Biochemist: The target is a bacterial DUF86 domain-containing protein: MNSGDLQRIMHILTYCRDIESFIKRFGMDYQAFIMDRAYFNAVSMCILQIGELANGLSVEFREETKEQMQWDLIRGMRNWLAHAYTEMDENVIWETATNSIPVLLHFCKKVIAQVTNDKGL

The starting nanobody, numbered sequentially rather than by an antibody scheme, is: QVQLVEYGGGSVQAGGYLRLSCVASGSTSSINIVGWYRQAPGKERELVASITRKGGTNYADSVKGRFTISRDNAKNTVYLQMNSLKPEDTAVYYCAASRGFTGAGYYWGQGTQVTVSS

Predicted structure:
Amino acid sequence: MNSGDLQRIMHILTYCRDIESFIKRFGMDYQAFIMDRAYFNAVSMCILQIGELANGLSVEFREETKEQMQWDLIRGMRNWLAHAYTEMDENVIWETATNSIPVLLHFCKKVIAQVTNDKGL
Amino acid sequence: QVQLVEYGGGSVQAGGYLRLSCVASGSTSSINIVGWYRQAPGKERELVASITRKGGTNYADSVKGRFTISRDNAKNTVYLQMNSLKPEDTAVYYCAASRGFTGAGYYWGQGTQVTVSS
Repeated sequence: MNSGDLQRIMHILTYCRDIESFIKRFGMDYQAFIMDRAYFNAVSMCILQIGELANGLSVEFREETKEQMQWDLIRGMRNWLAHAYTEMDENVIWETATNSIPVLLHFCKKVIAQVTNDKGL
Repeated sequence: QVQLVEYGGGSVQAGGYLRLSCVASGSTSSINIVGWYRQAPGKERELVASITRKGGTNYADSVKGRFTISRDNAKNTVYLQMNSLKPEDTAVYYCAASRGFTGAGYYWGQGTQVTVSS
């Protein structure tokens, strides 16, 4: 993967950690999530940024890693939040934040660790 | 465990119409979003339209005004009505279903071919 892909993966990881931090701060509770616009909007903005960053990954990187990450679904996610945010069900964002993001976070950590190990660091 | 089967693909002339069906079976109560994706030869698979459990919809710019996504919860079926078809709509169309946008709990159908001849 190229250096631009690594930078995007590092930024994706940061947003995943931000989502994790928001869940700890505001509570792992769906009712709290839909009742608090700050909570909902903070998580939603992170997910949008993740989608933008995923859209910027090289085609080569996405093809090489397609068995581990559903990039076409993630790119569809970005389309929703960029173009149809007001149509979005809160439960879709919640499920993404609580079930999808942990998988993506783990993937990003593995990619970064592999690059670090390959460089002998 | 969820299985998705697409129906309704085929060949049609430009300006024509088709209706695709995505029928879900199995443990469908956890599915919150269903989308239609398409992949033309030599291109990445792209979102066409999607619909949420509450009925919110999203469309790719290239299909707005021509395609309509809808659902029948009693039949566990999501439809894609495709009108004013163009040759560039030629692709394999896939149904995807999931709890959130990605990660754990997603399913893909096997795909159905749509061919639009000029």

Structural biologist: All structures and binding outcomes here are computed, and none has been checked by experiment.

Biochemist: What happens with G56D and N58V together, in the nanobody's CDR2?

Structural biologist: Gly56 only grazes target Trp80 and Glu87, while Asn58 hydrogen-bonds to target Asn79 and rests against Trp80 and Ala84. The mutant ranks far worse. Val58 touches Asn79 and Trp80 without the hydrogen bond. Asp56 meets Trp80 but sits near the like-charged target Asp89, which loses hydrogen bonds to binder Thr52 and Lys54. Repulsion is plausible, though neither change is isolated.

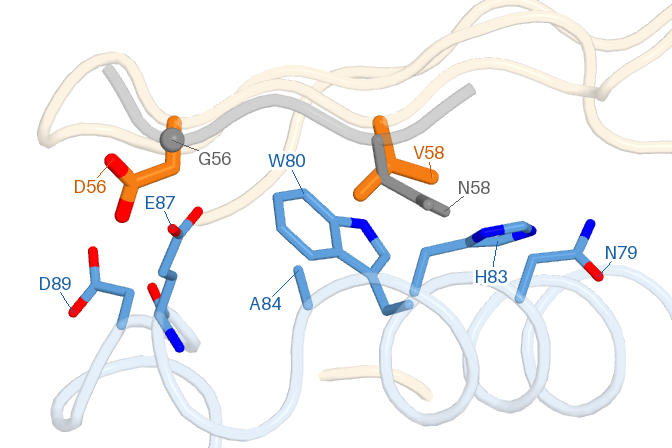
G56D and N58V near target Asn79, Trp80 and Asp89, with old side chains gray, new ones orange and target residues blue. Here and below, any dashes link polar atoms that lie close in one sampled model; the description keeps to bonds found in a majority of the models.

Biochemist: And S98L, in CDR3?

Structural biologist: Ser98 has no steady contact with the target. The predicted effect is strongly negative. The complex has no reliable placement, so contacts cannot tell us why.

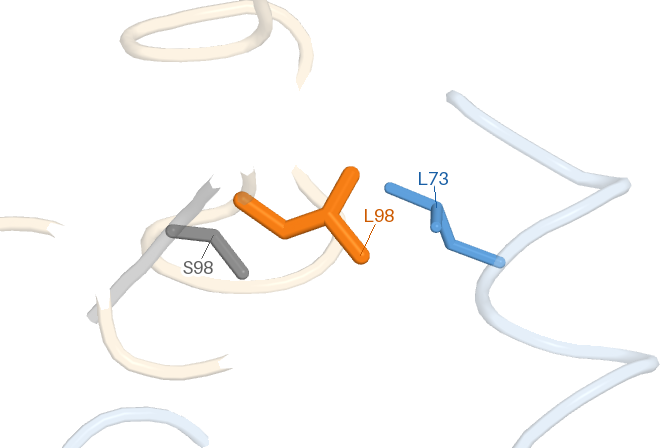
S98L beside target Leu73.

Biochemist: What about N58D?

Structural biologist: This puts a charge on the residue that hydrogen-bonds to target Asn79. Predicted affinity falls. Asp58 bonds to the backbone of target Trp80 instead, and binder Thr52 and Lys54 lose hydrogen bonds to Asp89. A carboxylate may be poorly suited to this partly nonpolar patch.

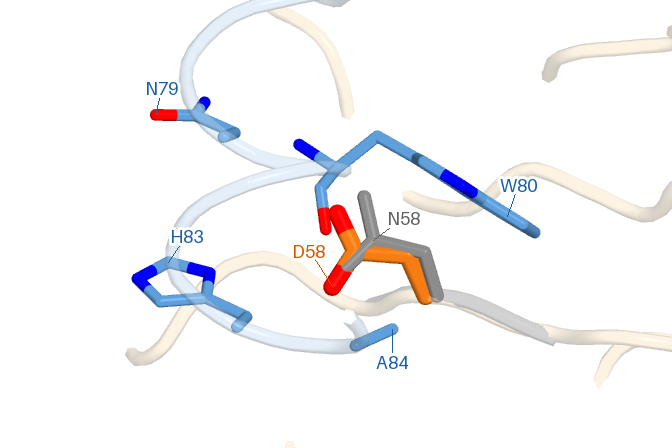
N58D with target Asn79, Trp80 and Ala84.

Biochemist: How does T52K fare?

Structural biologist: Thr52, in CDR2, lies against target Trp80 and Asp89 and hydrogen-bonds to the latter. Predicted affinity is far lower, with no dependable binding geometry. Lysine might seem a good partner for aspartate, but it is probably too long for this spot.

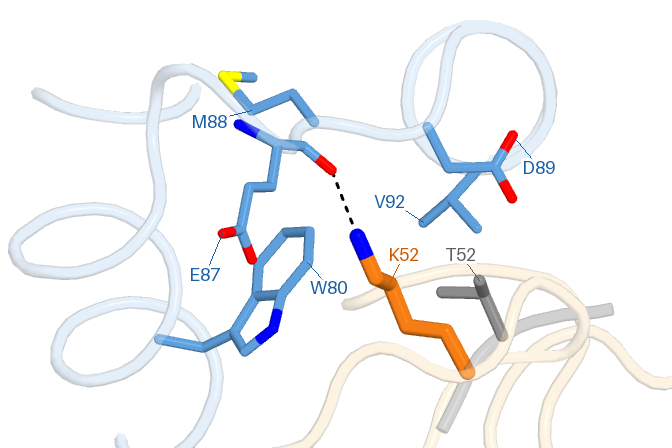
T52K among target Trp80, Asp89 and Val92.

Biochemist: What does G103R do?

Structural biologist: Gly103, in CDR3, brushes target Ser100 and Val103. The mutant ranks much worse and cannot be docked with confidence. Arginine may need more room than the loop has here.

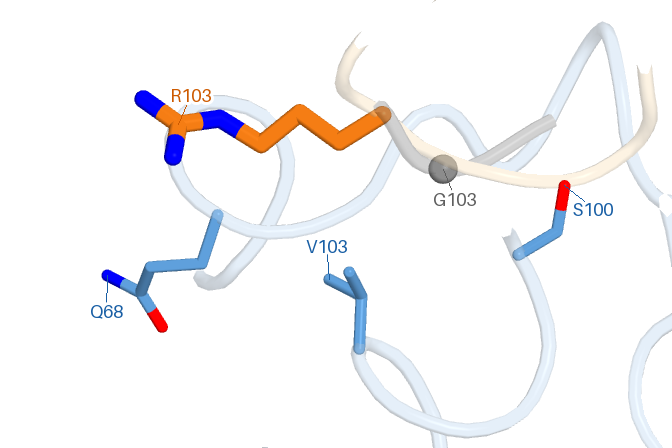
G103R laid onto the parent's pose, near target Ser100 and Val103.

Biochemist: And N32F with R99K?

Structural biologist: Asn32, in CDR1, hydrogen-bonds to target Asn91, and Arg99, in CDR3, forms a salt bridge with target Glu95. The predicted effect is sharply negative, leaving the binding mode uncertain. Lysine keeps the charge, so I suspect the bulky phenylalanine, but the pair cannot be separated.

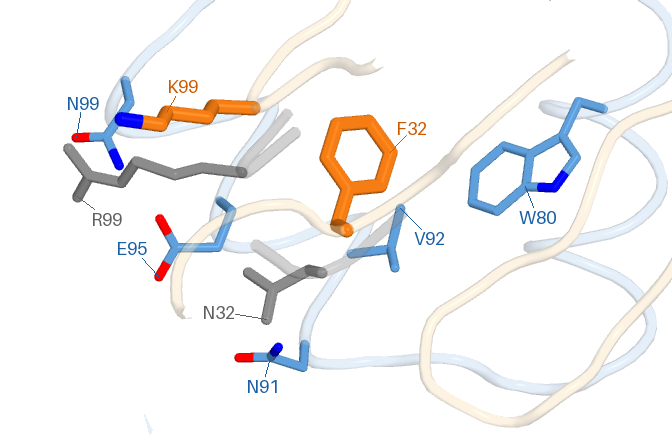
N32F and R99K near target Asn91, Val92 and Glu95.

Biochemist: What about K54R with Y106D?

Structural biologist: Lys54, in CDR2, bonds through its backbone to target Asp89 and pairs with Glu90. Tyr106, in CDR3, hydrogen-bonds to target Gln70 and covers Leu73. The mutant ranks far worse, and no convincing complex emerges. Trading an aromatic ring for a charge beside a leucine looks the harsher change, though either could be responsible.

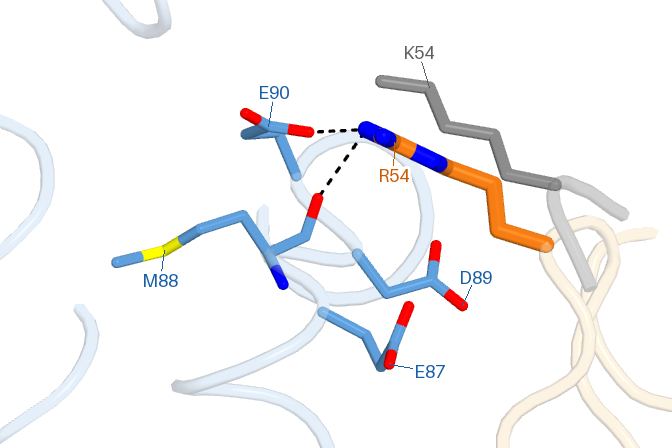
K54R near target Asp89 and Glu90.

Biochemist: How about T102F, in CDR3?

Structural biologist: Thr102 touches target Ile74, and its backbone hydrogen-bonds to Ser100. Predicted affinity rises, and this becomes the parent sequence. Phe102 keeps that bond and reaches target Met69, Gln70, Leu73, Ile74, Met77, Thr96 and Leu104. The ring seems to fill a hydrophobic pocket between helices that threonine leaves mostly empty, outweighing the hydrogen bonds lost to target Asp89 and Gln70.

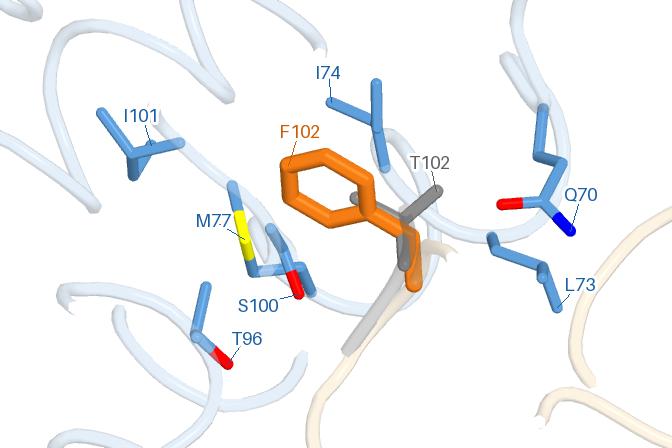
T102F among target Leu73, Ile74, Met77 and Ser100.

Biochemist: What do G56Y and G103A do together?

Structural biologist: Gly56 still skims target Trp80 and Glu87, and the Gly103 backbone now bonds to target Gln70. The modelled interaction gets weaker. Tyr56 spreads over target Trp80, Glu87, Met88 and Asp89, while Ala103 keeps its bond and meets Ser100 and Val103. Binder Lys54 loses a salt bridge to Asp89. The added contact may come at the price of loop shapes that glycine allows.

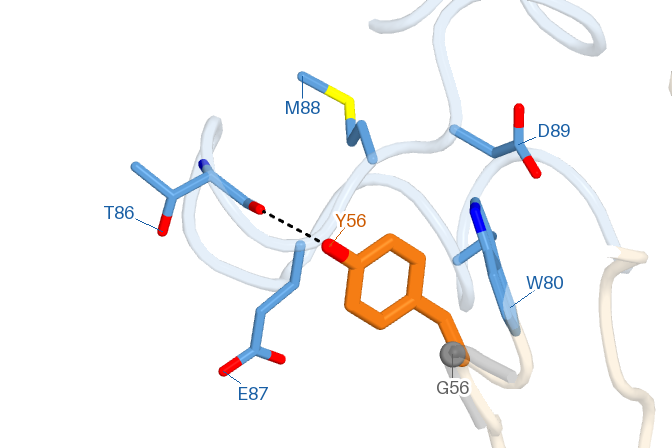
G56Y beside target Trp80, Glu87, Met88 and Asp89.

Biochemist: And G100L, in CDR3?

Structural biologist: Gly100 sits lightly against target Val92, Glu95 and Thr96. Predicted affinity drops steeply. Leu100 contacts only Glu95, while binder Leu47, Lys54 and Asn58 each lose contacts. In this parent, the extra bulk may shift the nanobody without finding a hydrophobic partner.

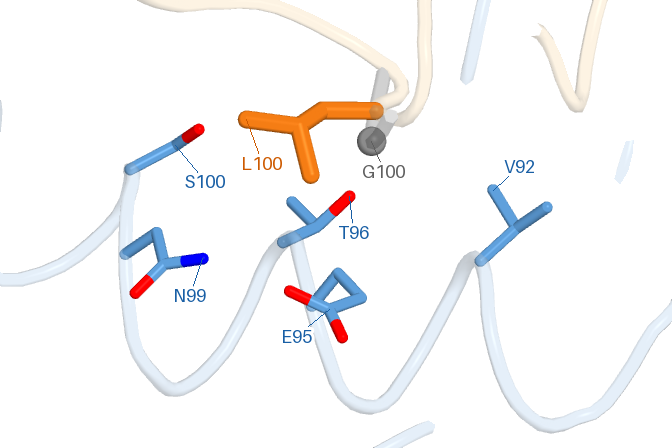
G100L near target Val92, Glu95 and Thr96.

Biochemist: What about N32V with Y59G?

Structural biologist: Here Asn32 makes only glancing contact with target Asn91, Val92 and Glu95, as Tyr59 in CDR2 does with Asn79. The mutant ranks far worse. Val32 leans on Val92 and Glu95, Gly59 touches nothing steadily, and binder Thr52 and Lys54 lose contacts with target Asp89. Removing tyrosine might loosen CDR2, but valine could also contribute.

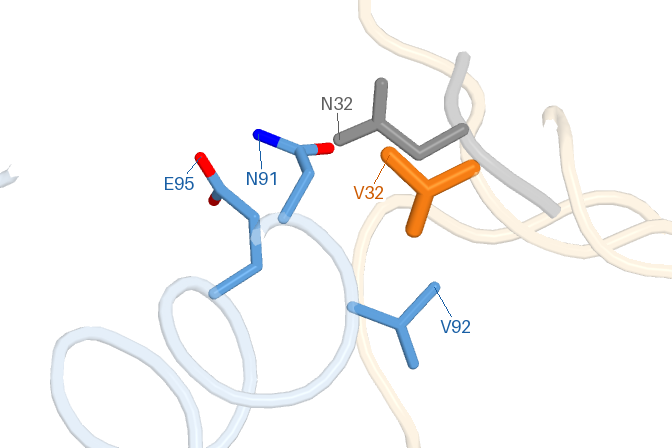
N32V with target Asn91, Val92 and Glu95.

Biochemist: And R99S?

Structural biologist: In this parent, Arg99 lies against target Glu95 without a salt bridge. Predicted affinity is essentially unchanged, and the parent stays. Ser99 also touches Glu95, suggesting that the positive charge is dispensable here.

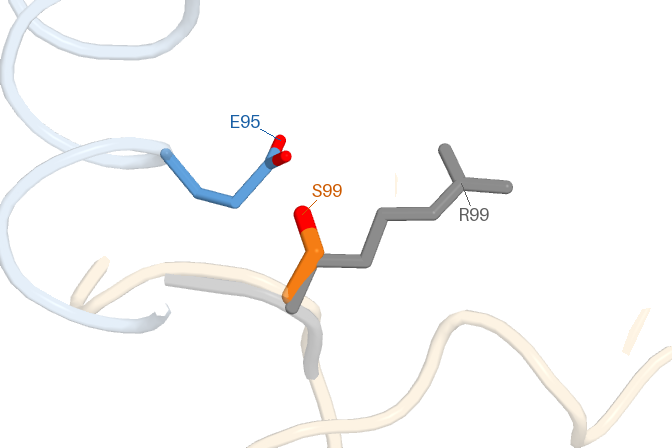
R99S beside target Glu95.

Biochemist: What happens with R99W and F101D?

Structural biologist: Arg99 has that Glu95 contact, while Phe101, in CDR3, nestles among target Met77, Trp80, Met88, Val92, Ile93 and Thr96. The predicted effect is severely negative, with no trustworthy pose. Burying a carboxylate in such a greasy site is the likely cost, although Trp99 may add to it.

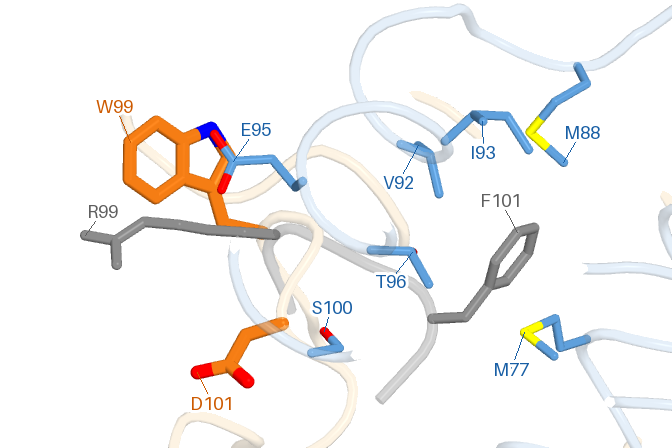
R99W and F101D laid onto the parent's pose, near target Met77, Met88, Val92 and Glu95.

Biochemist: How about T28V with G100P?

Structural biologist: Thr28, in CDR1, makes no lasting target contact, and Gly100 just grazes target Val92, Glu95 and Thr96. This mutant ranks much worse, and its placement is unresolved. Proline could distort the backbone leading into binder Phe101 and Phe102, though it is not tested alone.

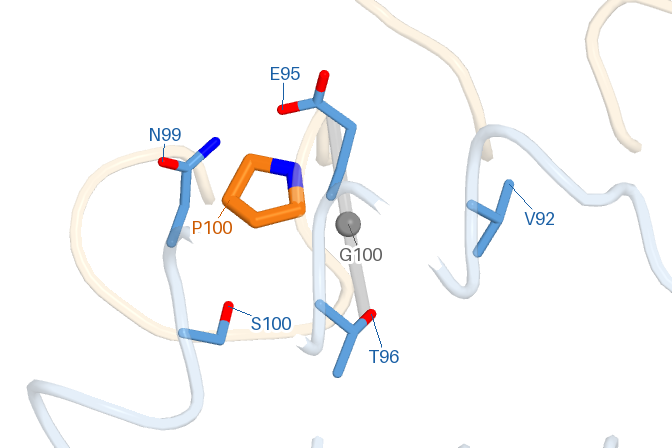
G100P near target Val92, Glu95 and Thr96.

Biochemist: And F101W with F102A?

Structural biologist: Both phenylalanines occupy hydrophobic sites, meeting at target Met77 and Thr96. The modelled interaction gets far weaker. The backbone hydrogen bonds survive, but Trp101 lies against target Gly76, Met77 and Trp80, giving up Met88, Val92 and Ile93, and Ala102 packs only against Ile74. A larger ring at one position apparently cannot make up for an emptied pocket at the other.

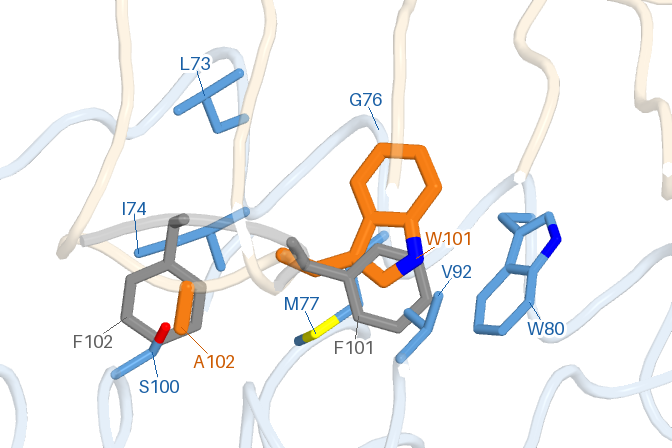
F101W and F102A among target Ile74, Met77, Trp80 and Val92.

Biochemist: What about N58I with S98L?

Structural biologist: Asn58 hydrogen-bonds to target Asn79 and touches Trp80 and Ala84, while Ser98 has no steady partner. Predicted affinity is higher, making this the parent sequence. Ile58 lies along Asn79, Trp80 and Ala84, and Leu98 reaches target Leu73. Hydrogen bonds return from binder Thr52 and Lys54 to Asp89, and from Tyr106 to Gln70. Added nonpolar contact probably helps, but neither change can take the credit. S98L alone ranks far worse in the starting sequence, so its effect may depend on Phe102 or Ile58.

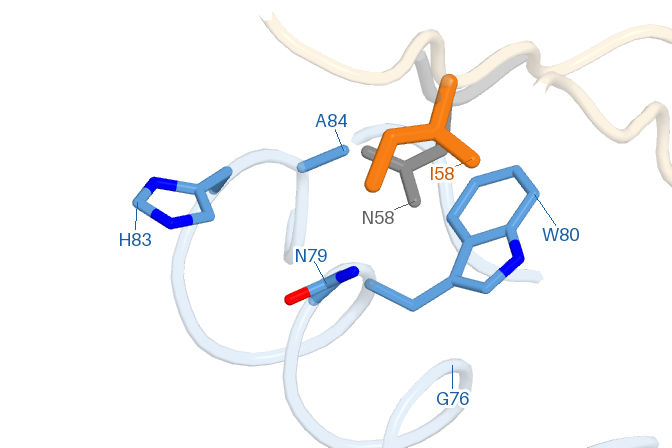
N58I with target Asn79, Trp80 and Ala84.

Biochemist: What does G100L do in this parent?

Structural biologist: Gly100 lightly touches target Val92, Glu95, Thr96 and Ser100. The mutant ranks about the same, so the parent stays. Leu100 again meets Glu95. Binder Asn32, Ile33 and Glu44 gain contacts, while Thr52 and Lys54 lose hydrogen bonds to target Asp89. These may cancel out, but the contacts do not explain why the earlier penalty disappears.

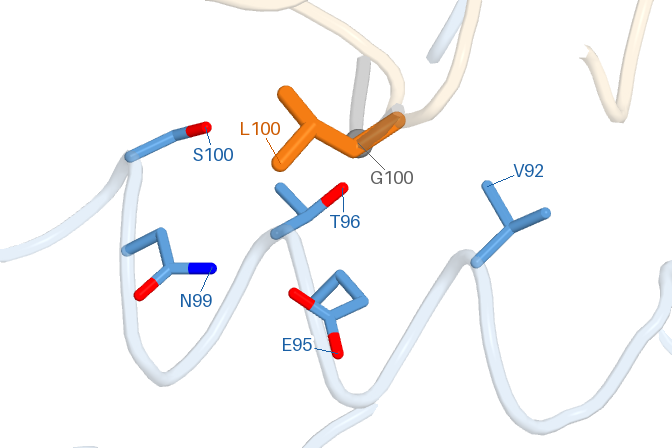
G100L with target Val92, Glu95 and Ser100.

Biochemist: Which design is best overall?

Structural biologist: The one carrying N58I, S98L and T102F, which ranks far better than the start and has a confidently predicted interface: QVQLVEYGGGSVQAGGYLRLSCVASGSTSSINIVGWYRQAPGKERELVASITRKGGTIYADSVKGRFTISRDNAKNTVYLQMNSLKPEDTAVYYCAALRGFFGAGYYWGQGTQVTVSS

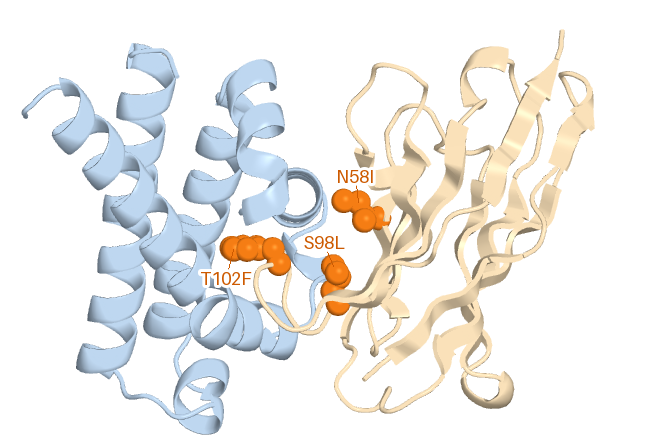
The final complex, with the target pale blue, the binder pale orange and the changed side chains as orange spheres.

Biochemist: So what does this target want from a binder?

Structural biologist: The predictions favor phenylalanines at binder positions 101 and 102. The first sits among target Met77, Trp80, Met88 and Val92, and the second among Met69, Leu73, Ile74 and Leu104. Alongside these, they favor Ile58 against target Trp80 and Leu98 against Leu73, supported only as a pair.

Polar contacts surround that core. A compact Thr52 and the CDR2 backbone bond to target Asp89, Lys54 pairs with Glu90, and Tyr106 bonds to Gln70. Framework Glu44 and Arg45, neither of them varied, pair with target Arg62, Arg75 and Asp72. Binder position 99 tolerates serine.

The predictions disfavor aspartate at binder position 58 and long, charged side chains at 52 and 103. Less certainly, since these come in paired changes, they disfavor aspartate at 56, 101 or 106, proline at 100 and alanine at 102. No replacement tried for Gly56, Gly100 or Gly103 improves the ranking, so added bulk appears most useful where a hydrophobic surface is there to receive it.